User: How does a small protein grip a site that mixes aromatic and aliphatic side chains with charged groups and exposed loop backbone? The target is the mycothiol-dependent maleylpyruvate isomerase metal-binding domain-containing protein from an unclassified Pseudonocardia.

Target sequence: MDGLSLLDAAVELFDNRLSTITASQWTRPTPCEAWTVLDLVEHVVAGHRMAVELLEKGPPASRGEGTTASLREVRRSAQRQRRAFAAAHPASDVDHPAGRITVNEFLVYRAADITVHSWDLARAIELDDQLPEELVEHVLEPYAAWVSTLTVEQMFGPGPSRIPPGTKQNRLLDQLGRRPEPPR

Starting 63-residue minibinder: MREMRLKHEGKRYLFEFDPRKDGTVEVYEARVEDDEEVSEEELEKAIAALEWVADAKGLAGDD

Predicted starting complex, target first:
Amino acid sequence: MDGLSLLDAAVELFDNRLSTITASQWTRPTPCEAWTVLDLVEHVVAGHRMAVELLEKGPPASRGEGTTASLREVRRSAQRQRRAFAAAHPASDVDHPAGRITVNEFLVYRAADITVHSWDLARAIELDDQLPEELVEHVLEPYAAWVSTLTVEQMFGPGPSRIPPGTKQNRLLDQLGRRPEPPR
Amino acid sequence: MREMRLKHEGKRYLFEFDPRKDGTVEVYEARVEDDEEVSEEELEKAIAALEWVADAKGLAGDD
């Protein structure tokens, strides 16, 4: 599966779950401790816009914009993000805040962030939280590895469980600071 | 309050911070190993990297 297909799969996963949200669910808490569903969705939109900014090396997103999330705005911002990735050369560098990476690496990490937040959303609105195996293998795993290079592992992440989580998905989510489920 | 040790552009930082609701962080203290001096620009970039790592780890605060 190529990079744009991975991004498309991550965006589609989020959109499928987003489209089921009812009016009362927007205010539910998420696994991202202080965030409601609305805050989480606004964060995903902000991430799409940040990606366009980094890829196009242009001015930041419009001033005074973008705290309001809607299904239309999620879709529009995702579409702009896809166009920005498609127009960029995969081997070109992105001056990402966490370090210089290639466009292809940034695409994988964006897809991973969207995928993790699709899990957060599913937990918040009580959907099945299973992630597609292609996303777990090809975006979550490399993302967790990359994040680990930016931190000193011994310092403080929650210590690893004394018994590792039983699935690859849950192990990677645990590495990314979530509490998916205890192993049996 | 959270603490994080972060590697950024050849320097190691220890940050004391809280994540904010909007995804930014409030930094109470930043120490650089070996007492190296950092410019304001270098610190600003390291804080931006901290925000990214905190987000990846699902650290989300309230105001």
């Amino acid at each position: 599966m190529d990079g744009l297909s991975l991004l498309d799969a991550a965006v589609e996963l989020f959109d499928n779950r987003l489209s089921t949200i009812t009016a009362s669910q927007w205010t539910r808490p998420t696994p991202c401790e202080a965030w409601t569903v609305l805050d989480l969705v606004e964060h995903v939109v902000a991430g799409h816009r940040m990606a366009v900014e980094l890829l196009e090396k242009g001015p930041p997103a419009s001033r005074g914009e973008g705290t309001t999330a809607s299904l239309r705005e999620v879709r529009r911002s995702a579409q702009r993000q896809r166009r920005a990735f498609a127009a960029a050369h995969p081997a070109s560098d992105v001056d990402h805040p966490a370090g210089r990476i290639t466009v292809n690496e940034f695409l994988v990490y964006r897809a991973a962030d969207i995928t993790v937040h699709s899990w957060d959303l599913a937990r918040a609105i009580e959907l099945d939280d299973q992630l597609p195996e292609e996303l777990v293998e090809h975006v979550l795993e490399p993302y967790a590895a990359w994040v680990s290079t930016l931190t000193v592992e011994q310092m403080f992440g929650p210590g690893p469980s004394r018994i590792p989580p039983g699935t690859k998905q849950n192990r990677l989510l645990d590495q990314l600071g979530r509490r998916p489920e205890p192993p049996r | 309050m959270r603490e994080m040790r972060l590697k950024h552009e050849g320097k190691r930082y220890l940050f004391e911070f809280d994540p904010r609701k909007d995804g930014t962080v409030e930094v109470y203290e930043a120490r650089v190993e070996d007492d190296e001096e950092v410019s304001e620009e270098e610190l600003e970039k390291a804080i931006a990297a901290l925000e990214w790592v905190a987000d990846a780890k699902g650290l989300a605060g309230d105001d």

Model: It has to cover greasy surface while giving buried polar groups partners to replace water. Every structure and binding outcome here is computed, not measured.

User: Binder Val53, in the helix, rests against target Leu150. True or false: swapping valine 53 to isoleucine is predicted to favor binding.

Model: False; predicted binding is about the same, so the starting design stays. Ile53 still meets target Leu150, and binder Ala48 picks up target Pro97. The extra carbon apparently adds little.

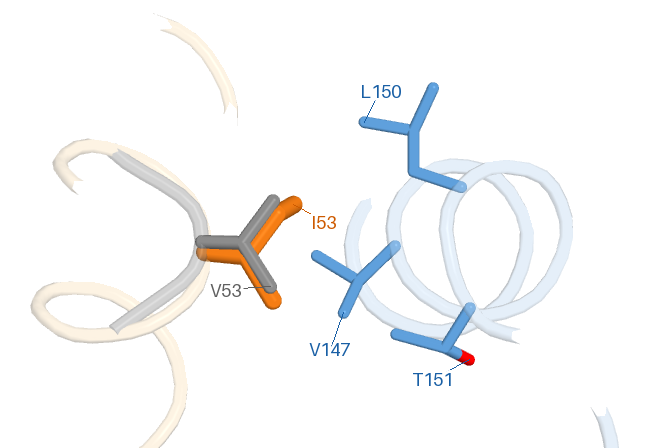
Valine 53 to isoleucine, with the old side chain gray, the new one orange, and target Val147, Leu150 and Thr151 blue. Dashes in these pictures mark polar contacts in a single prediction; some don't hold up in repeat predictions, and the text doesn't count them.

User: Binder Asp55 hydrogen-bonds to target His43, Ala56 contacts target Tyr143, Val147 and Arg178, and Ala60 meets target Cys32, Ala34 and Trp35. Is predicted binding worse with aspartate 55 to glutamine, alanine 56 to tryptophan and alanine 60 to leucine?

Model: Yes, it is worse, and no reliable bound arrangement emerges. Three larger side chains may crowd the site, but none can be singled out.

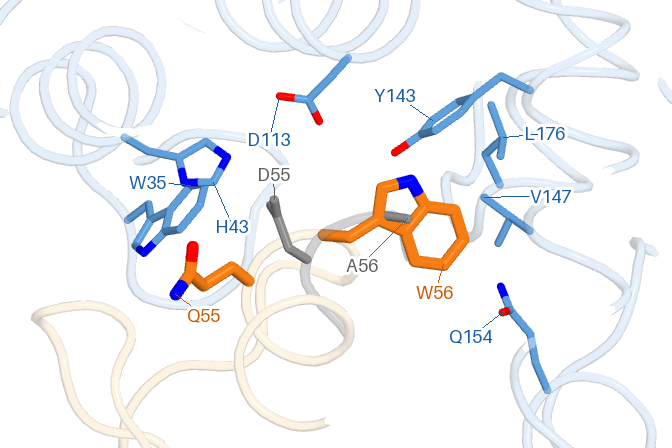
Alanine 56 to tryptophan and aspartate 55 to glutamine, near target His43, Tyr143 and Val147.

User: In the binder's first strand, Arg5 pairs backbones with target Val152 and lies against it and Met155. Is arginine 5 to phenylalanine enhancing, neutral or detrimental for modelled affinity?

Model: Neutral. Phe5 loses target Met155 but keeps both interactions with Val152. Backbone pairing probably matters more here than the side chain.

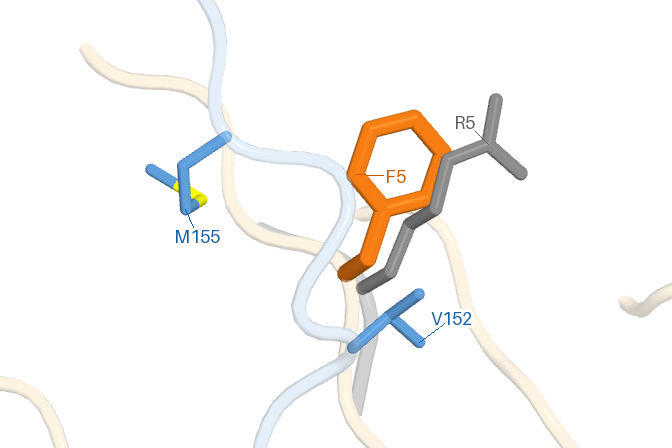
Arginine 5 to phenylalanine, beside target Val152 and Met155.

User: Binder Arg5 and Lys7 pair with the backbone of target Val152 and Leu150, while loop residue Lys21 bonds to target Trp35 and Asp39. Which way, if any, do arginine 5 to lysine, lysine 7 to serine and lysine 21 to proline move predicted binding?

Model: Downward, with the binder's placement uncertain. Proline cannot keep the salt bridge to target Asp39, which may contribute, though the swaps are not separated.

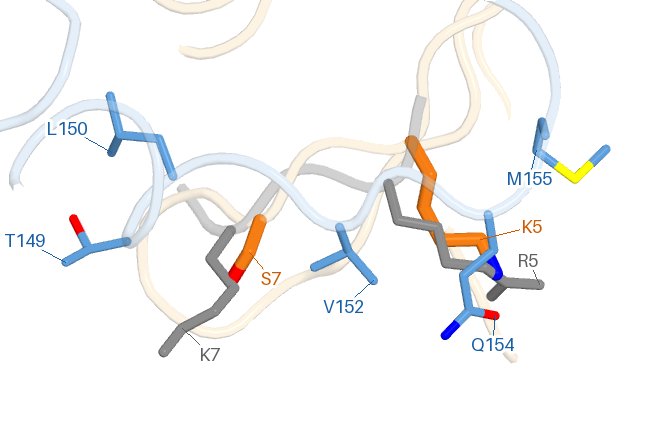
Arginine 5 to lysine and lysine 7 to serine, near target Leu150 and Val152.

User: Binder Lys45, in the helix, only grazes target Pro97. What verdict does lysine 45 to leucine get?

Model: Neutral; predicted binding is flat. Leu45 is just as marginal, although binder Ala48 now meets target Pro97. Position 45 seems too peripheral to bury a leucine.

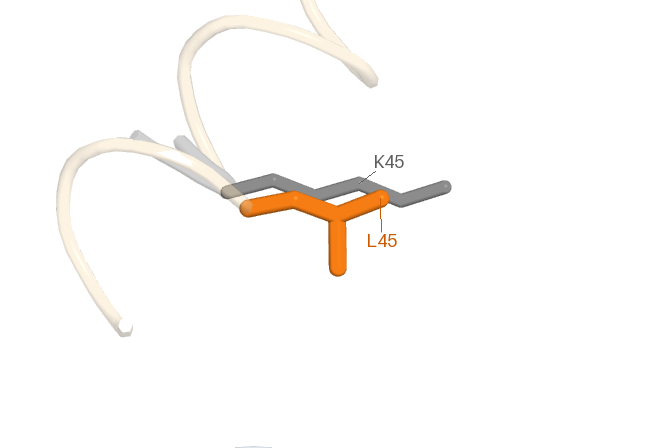
Lysine 45 to leucine, with no target residue near enough to draw.

User: Binder Ala56 sits against target Tyr143 and Val147, and its backbone hydrogen-bonds to target Arg178. True or false: alanine 56 to proline is expected to favor binding.

Model: False; it is predicted to disfavor binding, and no dependable complex forms. Proline lacks an amide hydrogen and probably distorts the helix here.

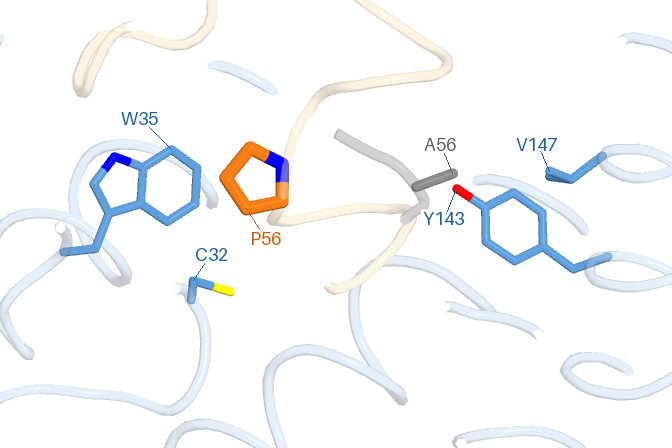
Alanine 56 to proline, overlaid on the earlier design's pose, with target Cys32, Trp35, Tyr143 and Val147.

User: Binder Arg2 forms a salt bridge with target Glu33, Arg5 meets target Val152 and Met155, and Gly61 brushes target Ala34. Is a variant with arginine 2 to tryptophan, arginine 5 to isoleucine and glycine 61 to proline predicted to bind worse?

Model: Yes, it is worse, and its contacts cannot be trusted. Losing the salt bridge or stiffening the binder's tail could each be responsible.

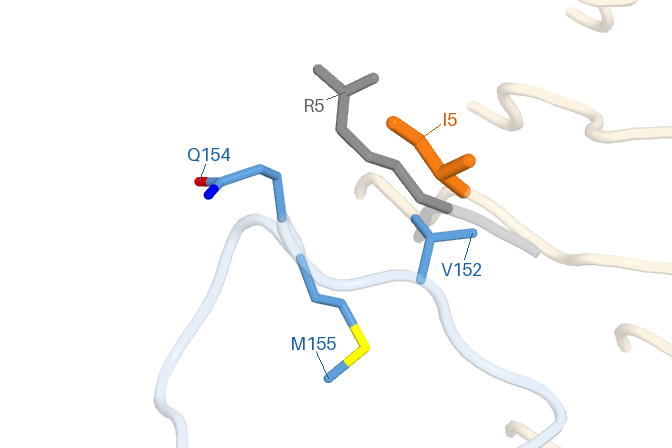
Arginine 5 to isoleucine, near target Val152, Gln154 and Met155.

User: Binder Arg2 pairs with target Glu33, Lys7 with target Leu150, and Ala56 touches target Tyr143 and Val147. How would you classify arginine 2 to leucine, lysine 7 to arginine and alanine 56 to leucine?

Model: Detrimental to predicted affinity, with no clear docking position. The charge partner for target Glu33 is again removed, a plausible cause that this combination cannot prove.

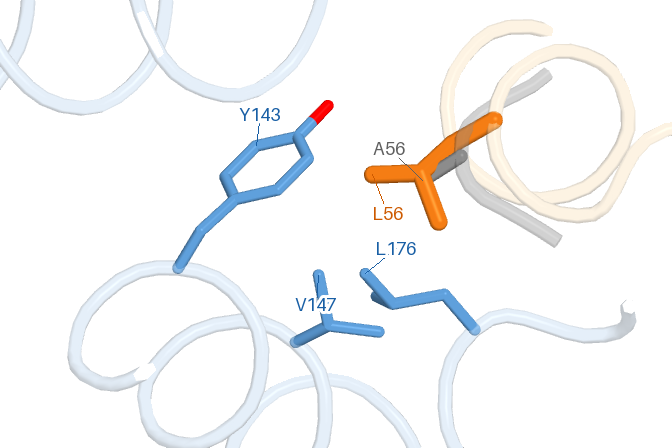
Alanine 56 to leucine, among target Tyr143, Val147 and Leu176.

User: At that same contact with target Tyr143 and Val147, in what direction does alanine 56 to isoleucine alone move binding?

Model: No direction; predicted binding stays put. Ile56 keeps both contacts and the backbone bond to target Arg178. There appears to be room for a larger side chain, but little reward.

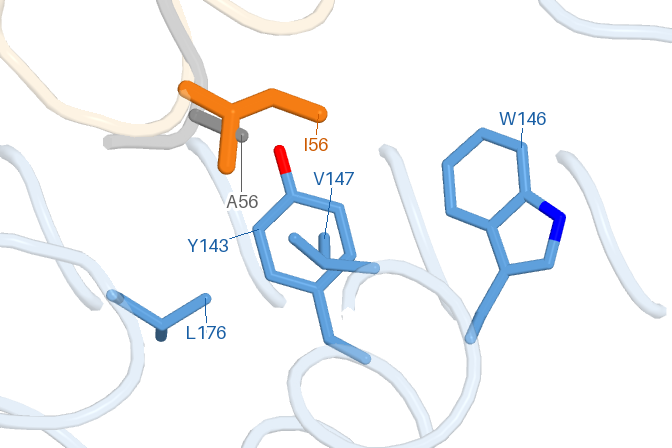
Alanine 56 to isoleucine, with target Tyr143, Trp146, Val147 and Leu176.

User: Binder Glu3, in the first strand, has no lasting target contact, while Gly61 and Asp62 skim target Ala34. What is the verdict on glutamate 3 to threonine, glycine 61 to proline and aspartate 62 to serine?

Model: Unfavorable; predicted binding goes down, and the binder has no convincing placement. The old contacts do not explain this. Both variants containing Pro61 fare worse, so the tail may need flexibility, but that swap never appears alone.

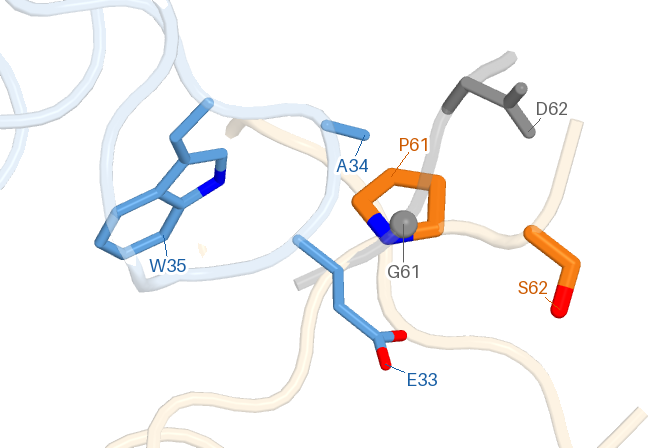
Glycine 61 to proline and aspartate 62 to serine, beside target Glu33, Ala34 and Trp35.

User: Binder His8 grazes target Pro97, Asp55 bonds to target His43 near Asp113, and Ala56 meets target Tyr143 and Val147. True or false: histidine 8 to phenylalanine, aspartate 55 to serine and alanine 56 to arginine favor predicted binding.

Model: False; it is essentially unaffected, and the starting design remains the best so far. Phe8 reaches target Ala98, Ser55 makes little contact, and Arg56 bonds to target His43 and Asp113 but approaches positive Arg110. Binder Arg5 gains a salt bridge to target Glu153, while Ala49 loses target Ala98 and Ala60 loses target Ala34 and Trp35. Gains and losses may cancel.

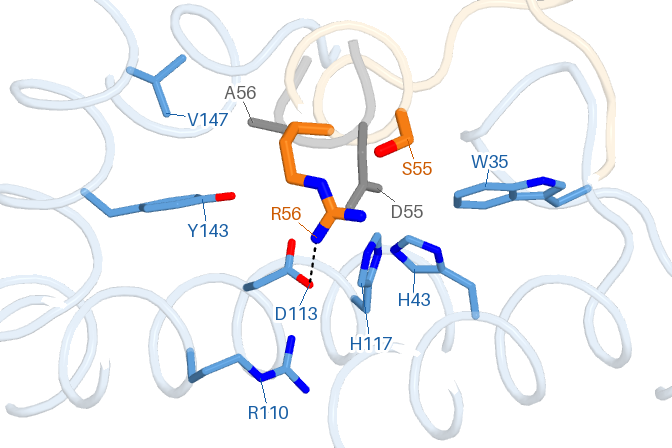
Alanine 56 to arginine and aspartate 55 to serine, near target His43, Arg110 and Asp113.

User: Binder Trp52, in the helix, lies against target Met50, His96 and Trp146. Is the tryptophan 52 to phenylalanine variant worse at binding?

Model: No, it is predicted to be far better, and becomes the best design so far. Phe52 keeps target His96 and Trp146, gives up Met50, and adds Ala98, Tyr143 and Leu150. Binder Lys7 gains target Val152, while Ala49 loses target Ala98. The smaller ring probably seats more snugly in this largely aromatic pocket, with no indole NH to satisfy.

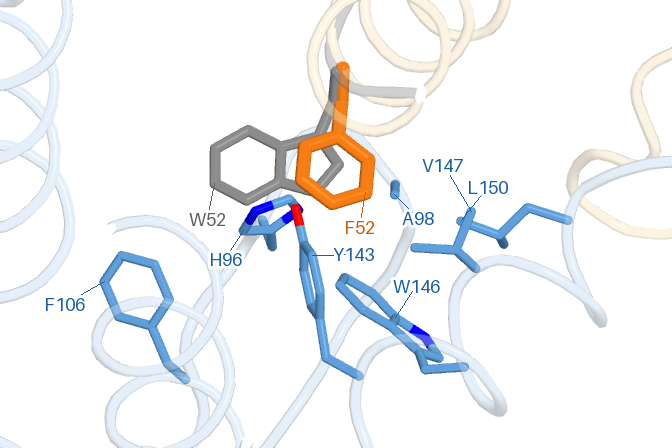
Tryptophan 52 to phenylalanine, among target His96, Ala98, Tyr143, Trp146 and Leu150.

User: In that design, binder Lys7 contacts target Leu150 through Val152, Asp55 bonds to target His43 near Asp113, and Ala60 lies along target Cys32 through Trp35. Classify lysine 7 to arginine, aspartate 55 to valine and alanine 60 to valine.

Model: Enhancing for predicted affinity, so all three join Phe52 in the best design so far. Arg7 keeps only the backbone bond to target Leu150. Val55 gives up the hydrogen bond but removes a negative charge beside target Asp113. Val60 nestles against target Cys32, Glu33 and Trp35, still pairing with Ala34.

Elsewhere, binder Arg5 gains a salt bridge to target Glu153, Gly58 a backbone bond to target Glu33, and Ala49 contact with target Ala98, while Ala56 leaves target Tyr143 and Val147. Less repulsion and a closer loop fit are plausible reasons, though no single swap earns the credit.

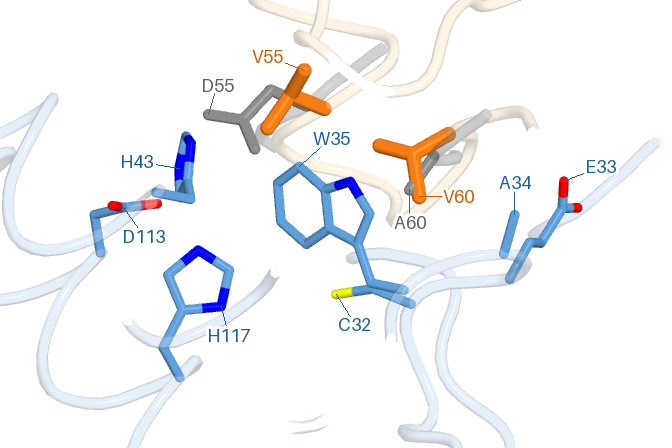
Alanine 60 to valine and aspartate 55 to valine, near target Cys32, Trp35, His43 and Asp113.

User: Binder Ala56 now has just its backbone bond to target Arg178. Which way does alanine 56 to threonine move binding?

Model: Neither way in the prediction, so alanine stays. Thr56 keeps that bond, touches target Tyr143 and Val147, and hydrogen-bonds to the tyrosine. The new bond may only repay the cost of taking a hydroxyl out of water.

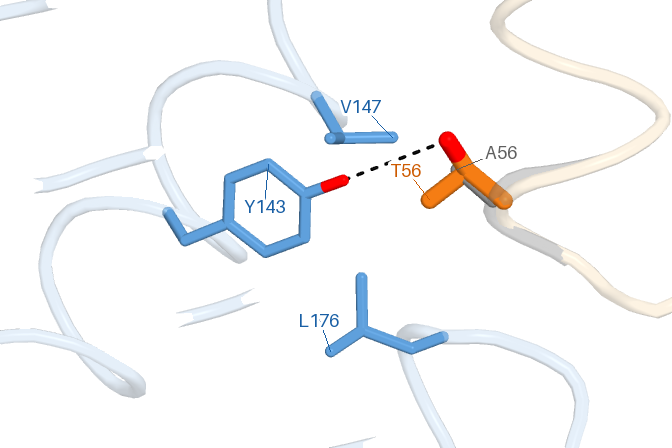
Alanine 56 to threonine, beside target Tyr143, Val147 and Leu176.

User: Binder Lys45 skims target Pro97, Ala56 bonds to target Arg178, and loop residue Leu59 rests on target Pro158. What verdict goes to lysine 45 to arginine, alanine 56 to threonine and leucine 59 to glutamate?

Model: Neutral; expected binding is flat. Arg45 stays peripheral, Thr56 repeats its added contacts, and Glu59 leaves target Pro158 and hardly reaches Glu33. The leucine contact seems dispensable in this combination.

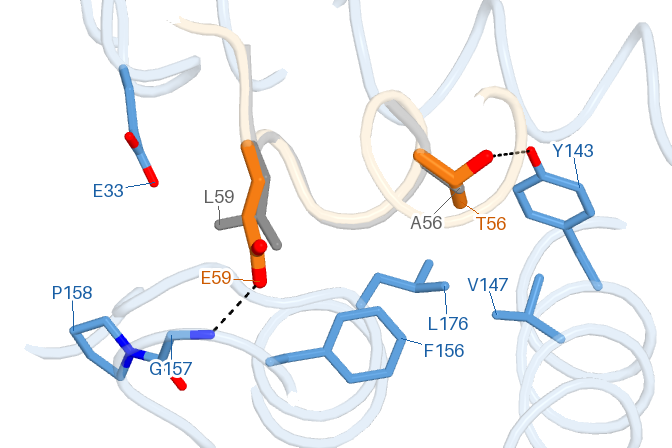
Alanine 56 to threonine and leucine 59 to glutamate, with target Glu33, Tyr143 and Pro158.

User: Binder Arg5 engages target Val152 and Glu153, Phe52 fills the aromatic pocket, and Leu59 meets target Pro158. True or false: arginine 5 to isoleucine, phenylalanine 52 to threonine and leucine 59 to lysine favor binding.

Model: False; they are predicted to disfavor it strongly. Thr52 reaches only target Ala98 and Trp146. Ile5 keeps its backbone pairing but loses the salt bridge, and binder Val60 loses its bond to target Ala34. New contacts, including Lys59 with target Glu33 and Phe156, do not compensate. An underfilled pocket is a likely cause, though not an isolated one.

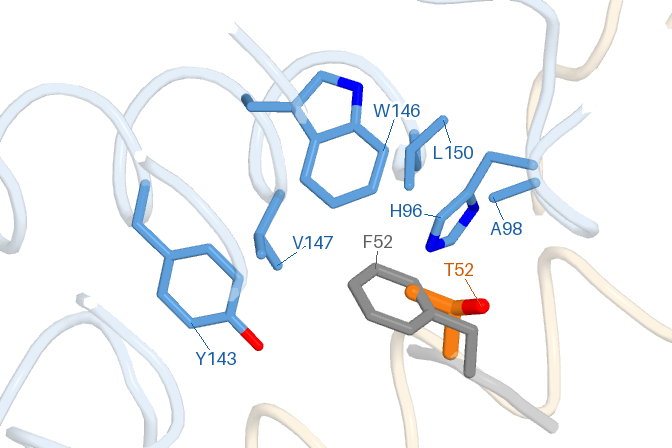
Phenylalanine 52 to threonine, among target His96, Ala98, Tyr143 and Trp146.

User: Binder Glu40 makes no consistent target contact, Ala48 brushes target Pro97, and Leu59 lies on target Pro158. Is a variant with glutamate 40 to proline, alanine 48 to lysine and leucine 59 to glutamate worse than the best design so far?

Model: No, its predicted binding is equivalent, and it is not carried forward. Pro40 stays off the interface, while Lys48 and Glu59 merely graze target Pro97 and Glu33. Binder Arg5 loses its salt bridge to target Glu153, suggesting that this pair is optional.

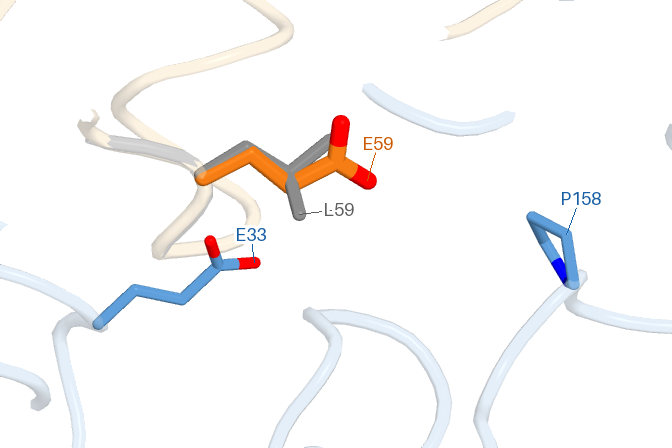
Leucine 59 to glutamate, near target Glu33 and Pro158.

User: Binder Leu6 touches target Leu150, Ala49 touches target Ala98, and Phe52 contacts both within its pocket. Classify leucine 6 to tryptophan, alanine 49 to phenylalanine and phenylalanine 52 to serine.

Model: Strongly detrimental to predicted affinity, leaving no credible bound structure. Serine probably leaves the pocket empty, and the two new rings may crowd its rim. Their separate effects are unknown.

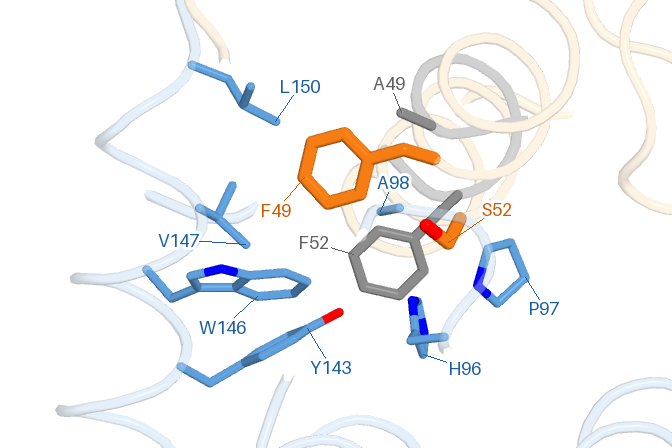
Phenylalanine 52 to serine and alanine 49 to phenylalanine, near target His96, Ala98, Trp146 and Leu150.

User: Which design is best overall, and what does this target want?

Model: The best carries tryptophan 52 to phenylalanine, lysine 7 to arginine, aspartate 55 to valine and alanine 60 to valine. It is predicted to bind far better than the start, with a confidently modelled interface.

Its sequence: MREMRLRHEGKRYLFEFDPRKDGTVEVYEARVEDDEEVSEEELEKAIAALEFVAVAKGLVGDD

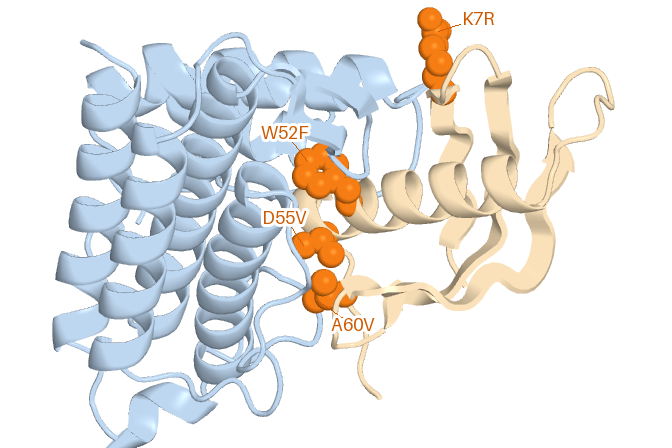
The whole final complex, with the target pale blue, the binder pale orange, and side chains that differ from the start as orange spheres.

Above all, the predictions favor phenylalanine at binder position 52, among target His96, Ala98, Tyr143, Trp146 and Leu150. Tryptophan does much less well, as do combinations placing a small polar residue there. Aliphatic binder residues Leu6, Ala49 and Val53 line the rim.

Backbone hydrogen bonds flank this core, from binder positions 5 and 7 to target Val152 and Leu150, and from positions 58 and 60 to target Glu33 and Ala34. Binder Arg7 and the compact, uncharged Val55 and Val60 are favored as a set. Alanine suffices at position 56, where isoleucine and threonine bring no clear gain.

The predictions argue against proline at binder position 56. Less certainly, because the evidence comes from combined swaps, they favor avoiding proline at 61 and keeping binder Arg2 and Lys21 opposite target Glu33 and Asp39.